Reworking a minibinder against an alpha/beta hydrolase fold protein

The target is an alpha/beta hydrolase fold protein from Streptococcus pneumoniae.

Target sequence: MKEKSNSLGVSNEVILLGHSAGGNLVLGIEQLNQERQGLHIKQVIVNYPVLDWRQWSQDKSRLGDYCHWYLGKNFSNIHYPLASPVLAEGLNKPNIFLMVASLDPLAPQAHDFFQKNPKISYKEYEGAQHGFTHFWYQEFDAEKSAEAWEDIIRFIKEGQL

Starting binder, the first reference: HDDDDDDAKIILILLDMPPDDDDDDPDDDDFGVNVIIIVLNEDGEVIGEARFTIPLEEMGNLLELAEDILELILEAVEELAENPAPFFFDDDDS

Predicted structure:
Amino acid sequence: MKEKSNSLGVSNEVILLGHSAGGNLVLGIEQLNQERQGLHIKQVIVNYPVLDWRQWSQDKSRLGDYCHWYLGKNFSNIHYPLASPVLAEGLNKPNIFLMVASLDPLAPQAHDFFQKNPKISYKEYEGAQHGFTHFWYQEFDAEKSAEAWEDIIRFIKEGQL
Amino acid sequence: HDDDDDDAKIILILLDMPPDDDDDDPDDDDFGVNVIIIVLNEDGEVIGEARFTIPLEEMGNLLELAEDILELILEAVEELAENPAPFFFDDDDS
């Protein structure tokens, strides 16, 4: 018999890394964990995350469709911090690393997030597009992707950039 | 090294966007959020890995999805700690 239900989330260090909509989910998990305290989250790394669904909820492109699919029956929650982390209060912490692709349509909301949360670790990859770290996208950039992963590893090992 | 117990590990969790698919293929394997759970020892060596995809049609509620993922992380940590037989990939078709 193990006593793991009592100490499981407290004793283990967790690093969360999310890309795009996955970054939105990671920040949602961080917010829920601040309330529930089920995990010891050491670091949160978000690469070109969605931080504000409100800007895309009426977009006629695939991003608007993805917004409706992602939120589903909770679409009315787009103005709450769990769905749109730019509205959150508890995210101004140096163990959060925000990565920004400078040519990404999501970059303006990332700039807003950083302005509100200036204690976070932050790097903008000049000339990068959304998807630059994923080789199956047309936007993939091998040099910038390698730089981004090098920065992630450094942040994990050293706790700062 | 001074661990507080024998279960102290760093867990890296990657949540990716699904690949962009401009085909009109109705196959749902191309849509979803990829979840990758990696368990590291204190030396930074991978000692466990779990990979799965949450399909887009199951992502209809952000709050419930985030709570479900949190619970899956906790279960994967427990499973990997008990069964350290890691899978980097679950398929090798060629």

Every structure and every effect described here is computed, the effects resting on a model's own judgment of the predicted interface, and nothing has been measured.

Round 1. If this binder is edited by L56->V, E57->A and N61->S, it is predicted to bind the target just as strongly, so the starting design remains the reference. All three mutations sit in the loop before the binder's long helix. L56 packs against the target's W69, and the smaller V56 hardly reaches it. E57 has no steady partner, and neither does A57. N61 hydrogen-bonds to the target's N74, whereas S61 only rests against it. These losses lie at the edge of the interface, which may be why they cost little.

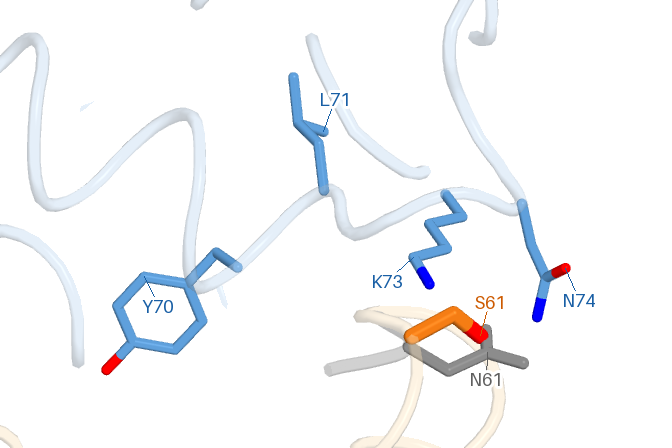
Close-up of N61->S, with the old side chain in gray, the new one in orange and the target's Y70, L71, K73 and N74 in blue. Here and below, any dashes link polar atoms that lie close in one sampled model; the description keeps to bonds found in a majority of the models.

Round 2. Against the target, the L15->Y, M59->E, L62->D form is predicted to perform on a par with the reference, which stays unchanged. L15, in the binder's first strand, pairs through its backbone with the target's L17 and H19 and buries its side chain against G22, L25 and V26. Y15 gives up that pairing and lies against H19 and W136 instead. E59 loses M59's contact with Y70, and D62 keeps only faint touches on L71 and N77. The binder also shifts, with D16 gaining contacts to A21 and Y66, and these may offset some of the loss.

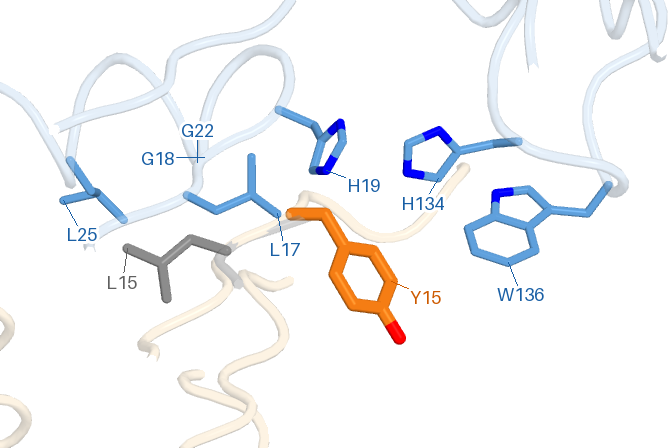
Close-up of L15->Y, with the target's L17, G18, H19, G22, L25, H134 and W136.

Round 3. Mutant D28->K, A81->E; target binding is predicted to be preserved, and the reference stands. D28 is in a loop away from the target, and K28 finds no partner there either. A81 lies near the end of the helix, also without a steady contact. E81 gains a hydrogen bond to the target's N12, a sensible match between two polar side chains. One new polar contact at the rim probably adds little, and the binder's L62 loses its contact with L25 in the same model.

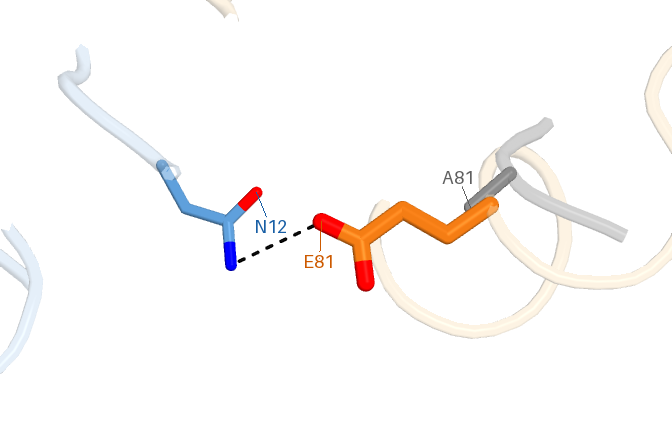
Close-up of A81->E beside the target's N12.

Round 4. If this binder is edited by D16->H, L62->V and E78->W, it is expected to bind the target just as strongly, and the reference does not change. D16, at the end of the first strand, touches the target's H19 and H134 and hydrogen-bonds to H134. H16 keeps only H19. On the helix, L62 packs against L25, Y70, L71 and A83, and the shorter V62 holds all but L25. E78 merely grazes L8, and W78 has no steady contact at all. V62 is still nonpolar, which probably helps it keep most of its neighbors.

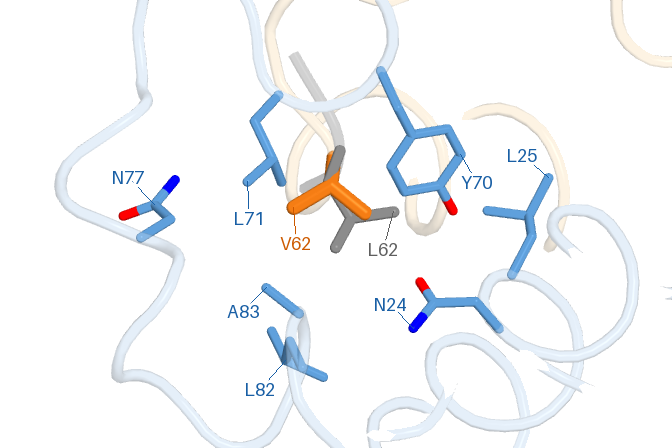
Close-up of L62->V, with the target's N24, L25, Y70, L71, N77, L82 and A83.

Round 5. Against the target, the D4->T, L63->I form is predicted to do as well as the reference, which is kept. D4, near the start of the chain, only brushes S11, and T4 loses even that. L63, on the helix, packs against the target's L32 and L82. I63 holds on to L82, leaves L32, and picks up N77 and Y80. Leucine and isoleucine are equally greasy and the same size, so a modest exchange of neighbors with little net effect is a reasonable reading.

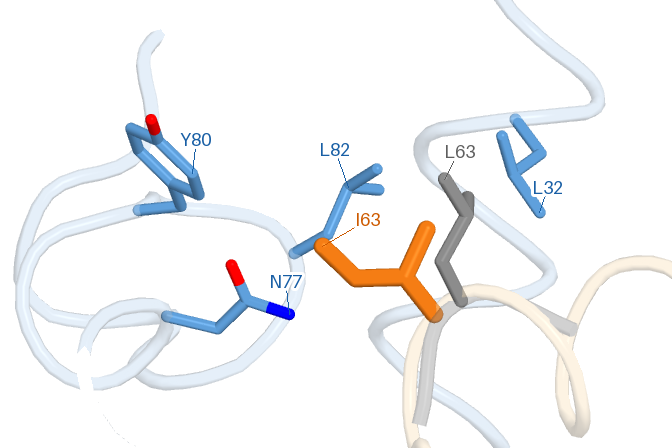
Close-up of L63->I, with the target's L32, N77, Y80 and L82.

Round 6. Mutant L12->E, M59->E, E78->D; target binding is predicted to be preserved, and the reference carries on. L12, in the first strand, packs against the target's I15. E12 turns to other partners, lying against L17 and H19 and hydrogen-bonding to H19. In the loop, M59 loses Y70, and E59 settles against G72. D78 has no steady contact, where E78 had only a faint one. The polar partner that E12 finds in H19 may make up for the nonpolar contact it leaves.

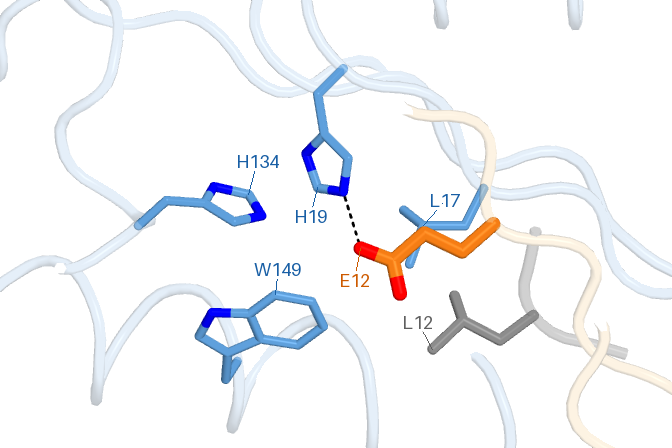
Close-up of L12->E, the old binder laid onto the new pose, with the target's L17, H19, H134 and W149.

Round 7. If this binder is edited by L63->A and L70->N, it is predicted to bind the target just as strongly, and the reference holds. Both positions are on the helix. A63 is much smaller than L63 and scarcely reaches L32 and L82. L70 packs against the target's R36 and L39, while N70 keeps L39 alone. Nearby, the binder's L62 gains L82 and A66 gains I29, so neighboring residues may be covering part of the lost nonpolar surface.

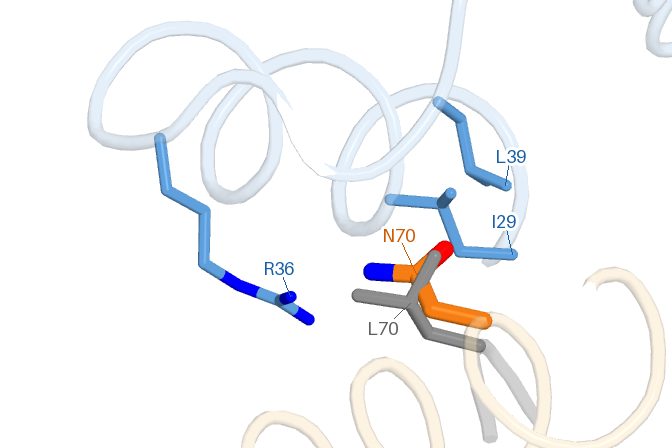
Close-up of L70->N, with the target's I29, R36 and L39.

Round 8. Against the target, the I10->R, G60->Q, L62->I form is modeled as level with the reference, which stays in place. I10, in the first strand, packs against the target's I15. R10 instead forms a salt bridge with E13, but it also sits close to K42, which carries the same positive charge. In the loop, G60's backbone bonds to the backbone of K73, and Q60's backbone bonds to N74 instead. I62 loses L25 but gains N77, keeping Y70, L71 and A83. At position 10, the attraction to E13 and the repulsion from K42 may partly cancel.

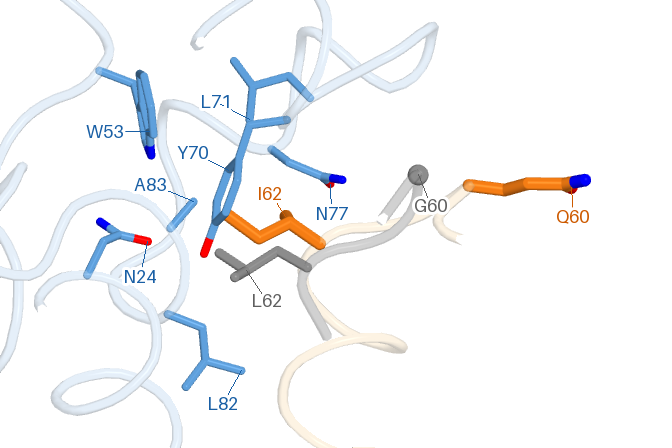
Close-up of L62->I and G60->Q, with the target's N24, W53, Y70, L71, N77, L82 and A83.

Round 9. Mutant I13->V, L70->Y; target binding is predicted to be enhanced, and this design becomes the new reference, carrying V13 and Y70 forward. V13, in the first strand, keeps everything I13 had: backbone pairing with the target's I15 and L17, and packing on L16. The visible change is on the helix. L70 touches R36 and L39. Y70 covers I29, L32, N33, R36 and L39, and its side chain hydrogen-bonds to N33 and to the backbone of G38. A large aromatic ring with a polar hydroxyl suits this mixed surface, so Y70 is the likelier source of the gain, though the two mutations were never separated.

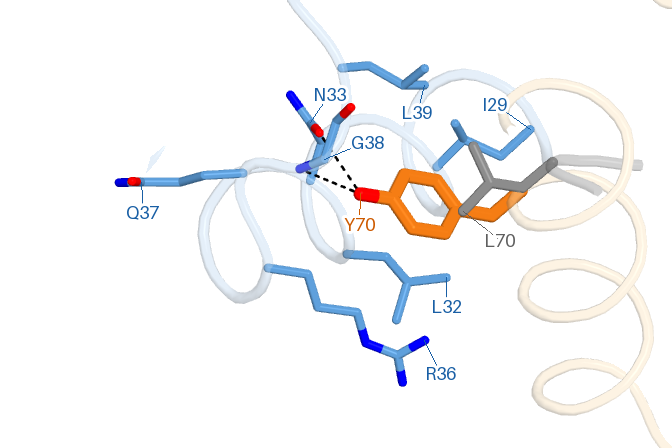
Close-up of L70->Y, with the target's I29, L32, N33, R36, Q37, G38 and L39.

Round 10. If this binder is edited by I10->Y and N61->A, it is predicted to bind the target just as strongly, so the round 9 design remains the reference. I10 packs against I15, and the larger Y10 spreads over E13, I15 and K42. In the loop, N61 now hydrogen-bonds to the target's N77 and rests on N74. A61 cannot form a side-chain hydrogen bond and only grazes Y70. The wider contact at position 10 may offset the loss at 61.

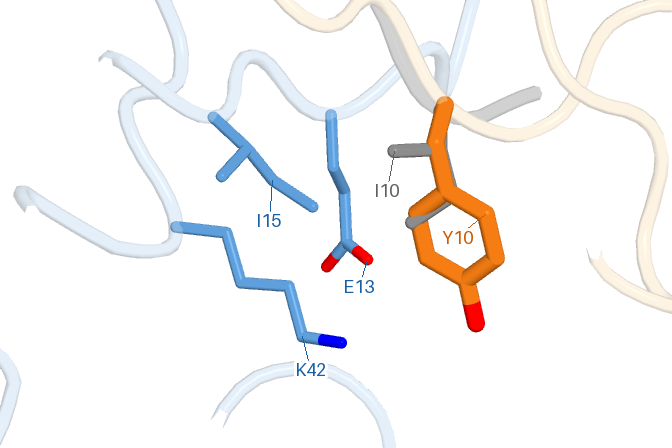
Close-up of I10->Y, with the target's E13, I15 and K42.

Round 11. Against the target, the I11->A, D16->E, L63->D form is expected to match the reference, which is retained. I11, in the first strand, packs against N12 and V14 while its backbone pairs with E13 and I15. A11 loses the packing but keeps the pairing. E16 only lightly touches H19, H134 and W136, without D16's hydrogen bond to H134. D63 holds L82 but drops N77 and Y80. The backbone pairing does not depend on a large side chain at 11, which may soften that loss.

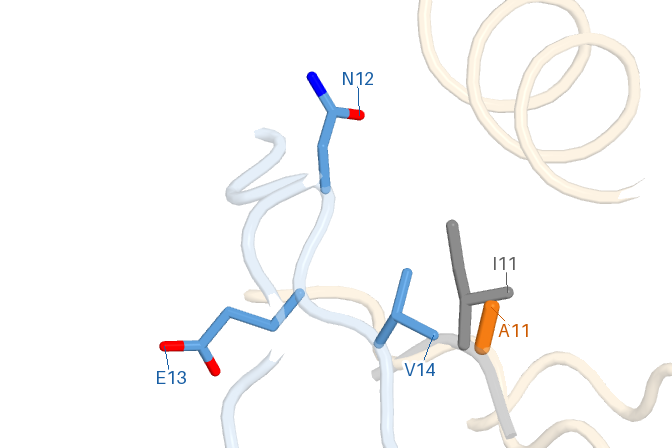
Close-up of I11->A, with the target's N12, E13 and V14.

Round 12. Mutant L12->Q, D16->N, A81->R; target binding is predicted to be diminished, and the reference is left as it was. Q12 has no steady contact where L12 packed against I15. N16 loses both the contact with H19 and the hydrogen bond to H134, leaving only faint touches on W136 and Y137. R81, like A81, barely meets N12. The binder shifts, and I11 and P19 lose contacts too. Replacing the negative D16 with a neutral residue beside histidines may contribute, but the three mutations cannot be told apart.

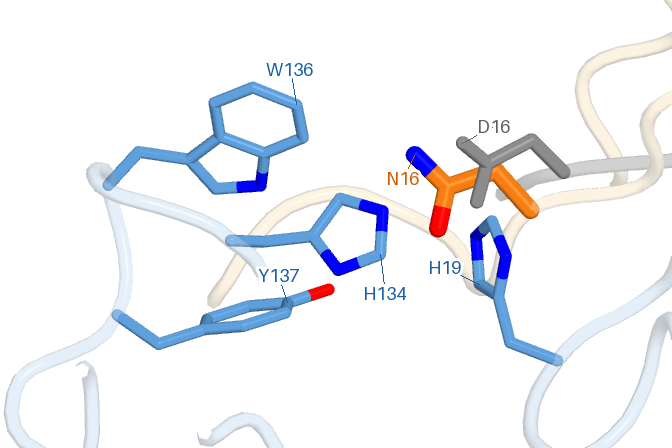
Close-up of D16->N, with the target's H19, H134, W136 and Y137.

Round 13. If this binder is edited by L15->R and V33->D, it is predicted to bind the target less strongly, and the reference is unchanged. L15 pairs with L17 and H19 and fills the space by G22, L25 and V26. V33, in the second strand, also packs on L25. R15 and D33 have no steady contact with the target. The binder moves, and K9, I10 and I11 lose contacts as well. Charged side chains are poorly suited to a nonpolar surface, which probably explains the drop, though not how the two mutations share it.

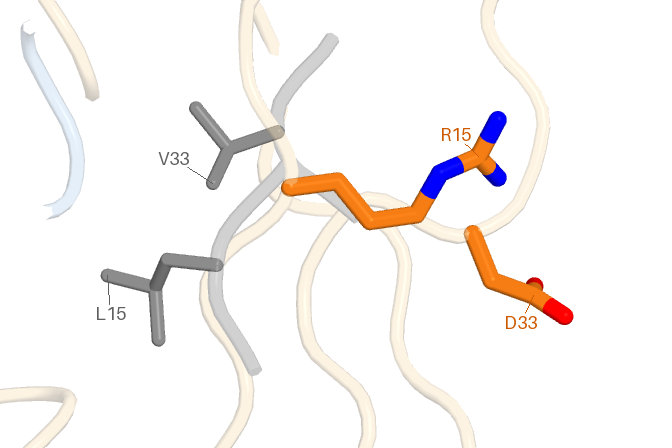
Close-up of L15->R and V33->D, the old binder laid onto the new pose, with no target residue close enough to be drawn.

Round 14. Against the target, the D25->L, V33->W, E71->D form is predicted to perform on a par with the reference, which continues. D25, in a loop, has no steady contact, and L25 of the binder reaches the target's D65 and W69. W33 trades V33's contact with the target's L25 for A21 and G22. On the helix, D71 brushes R36 just as E71 did. Elsewhere, N61 loses its hydrogen bond to N77 and L63 loses N77 and Y80, which may balance the new nonpolar contacts.

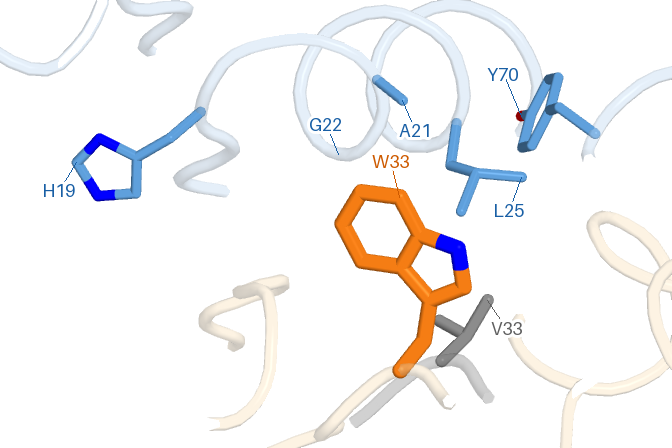
Close-up of V33->W, with the target's H19, A21, G22, L25 and Y70.

Round 15. Mutant D20->E, I73->L, L74->T; target binding is predicted to be preserved, and the reference is kept. D20, in a loop, only grazes R62, W136 and Y137, and E20 grazes W136 alone. On the helix, I73 packs against I29 and L39, while L73 is reduced to light touches on L16 and L39. T74 keeps both of L74's neighbors, G38 and L39. Threonine is smaller and more polar than leucine but still has a methyl group, which may be enough here.

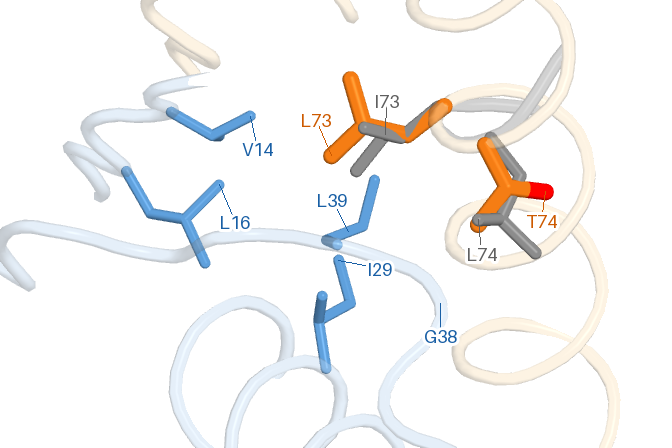
Close-up of I73->L and L74->T, with the target's V14, L16, I29, G38 and L39.

Round 16. If this binder is edited by D16->E, L80->V and D92->E, it is predicted to bind the target more strongly, and it becomes the reference, now carrying E16, V80 and E92 as well as V13 and Y70. E16 keeps H19 but loses D16's hydrogen bond to H134. V80, late in the helix, faintly touches N12, where L80 had no steady contact. Position 92, in the tail, meets nothing before or after. K9's backbone gains a hydrogen bond to N12, while I11 loses N12 and V14. These contacts do not clearly explain the gain, and no single mutation can be credited.

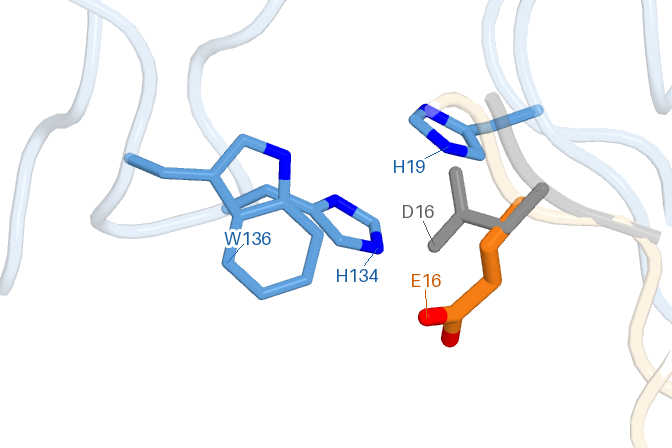
Close-up of D16->E, with the target's H19, H134 and W136.

Round 17. Against the target, the L15->V, M17->Q, N61->D form is modeled as equal to the reference, so the round 16 design stays. V15 keeps all of L15's contacts: the pairing with L17 and H19, and the packing on G22, L25 and V26. Q17, just past the strand, loses M17's backbone hydrogen bond to H19 and its contacts with A21 and Y70, and lies on Y66. D61 keeps the hydrogen bond to N77. Valine is smaller than leucine but just as nonpolar in kind, which fits its easy acceptance at 15.

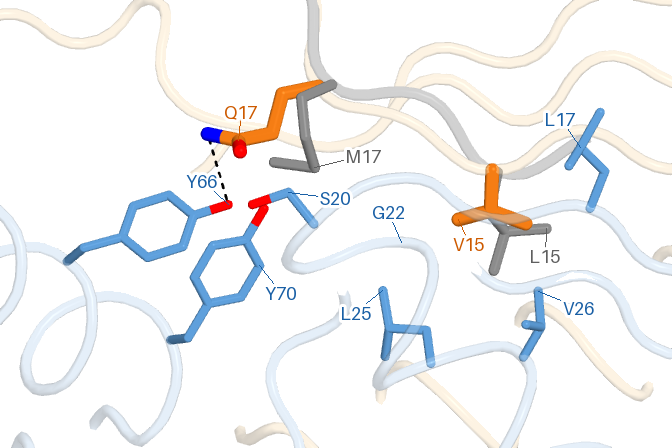
Close-up of L15->V and M17->Q, with the target's L17, S20, G22, L25, V26, Y66 and Y70.

The overall best is the round 16 design, predicted to be far better than the start. It differs by I13->V, D16->E, L70->Y, L80->V and D92->E.

Final binder: HDDDDDDAKIILVLLEMPPDDDDDDPDDDDFGVNVIIIVLNEDGEVIGEARFTIPLEEMGNLLELAEDIYELILEAVEEVAENPAPFFFDDEDS

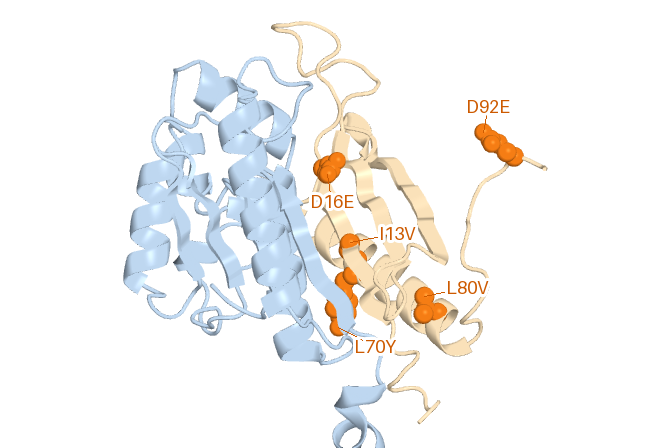
The whole final complex, with the target in pale blue, the binder in pale orange and the side chains that differ from the start as orange spheres.

What this target wants from a binder, as far as the predictions go, is a strand and a helix working together. The strand, positions 9 to 15, pairs its backbone with the target's strand from E13 to H19. Position 15 favors a compact nonpolar side chain: valine keeps every contact of leucine, and tyrosine is tolerated with a shifted pose. Position 33 accepts valine or tryptophan. Charge at 15 and 33 together is the clearest thing to avoid, though neither was tested alone.

On the helix, position 70 is the most instructive. Leucine and asparagine are predicted to serve about equally, while tyrosine, which adds both ring contacts and hydrogen bonds around N33 and G38, arrives with a plain gain, shared with I13->V. Positions 62, 63, 73 and 74 mostly face nonpolar residues, yet they forgive many substitutions, even aspartate at 62 or 63, so no one of them looks decisive.

At position 16, near H19 and H134, an acidic residue is a sensible choice: glutamate appears in one improved design and one that is merely level. Asparagine appears only in a weaker one, alongside L12->Q, and histidine is tolerated. Position 12 accepts leucine or glutamate, each with a partner, while glutamine finds none. Loop positions such as 28, 57 and 61 show little predicted effect, so effort is better spent on the strand and helix.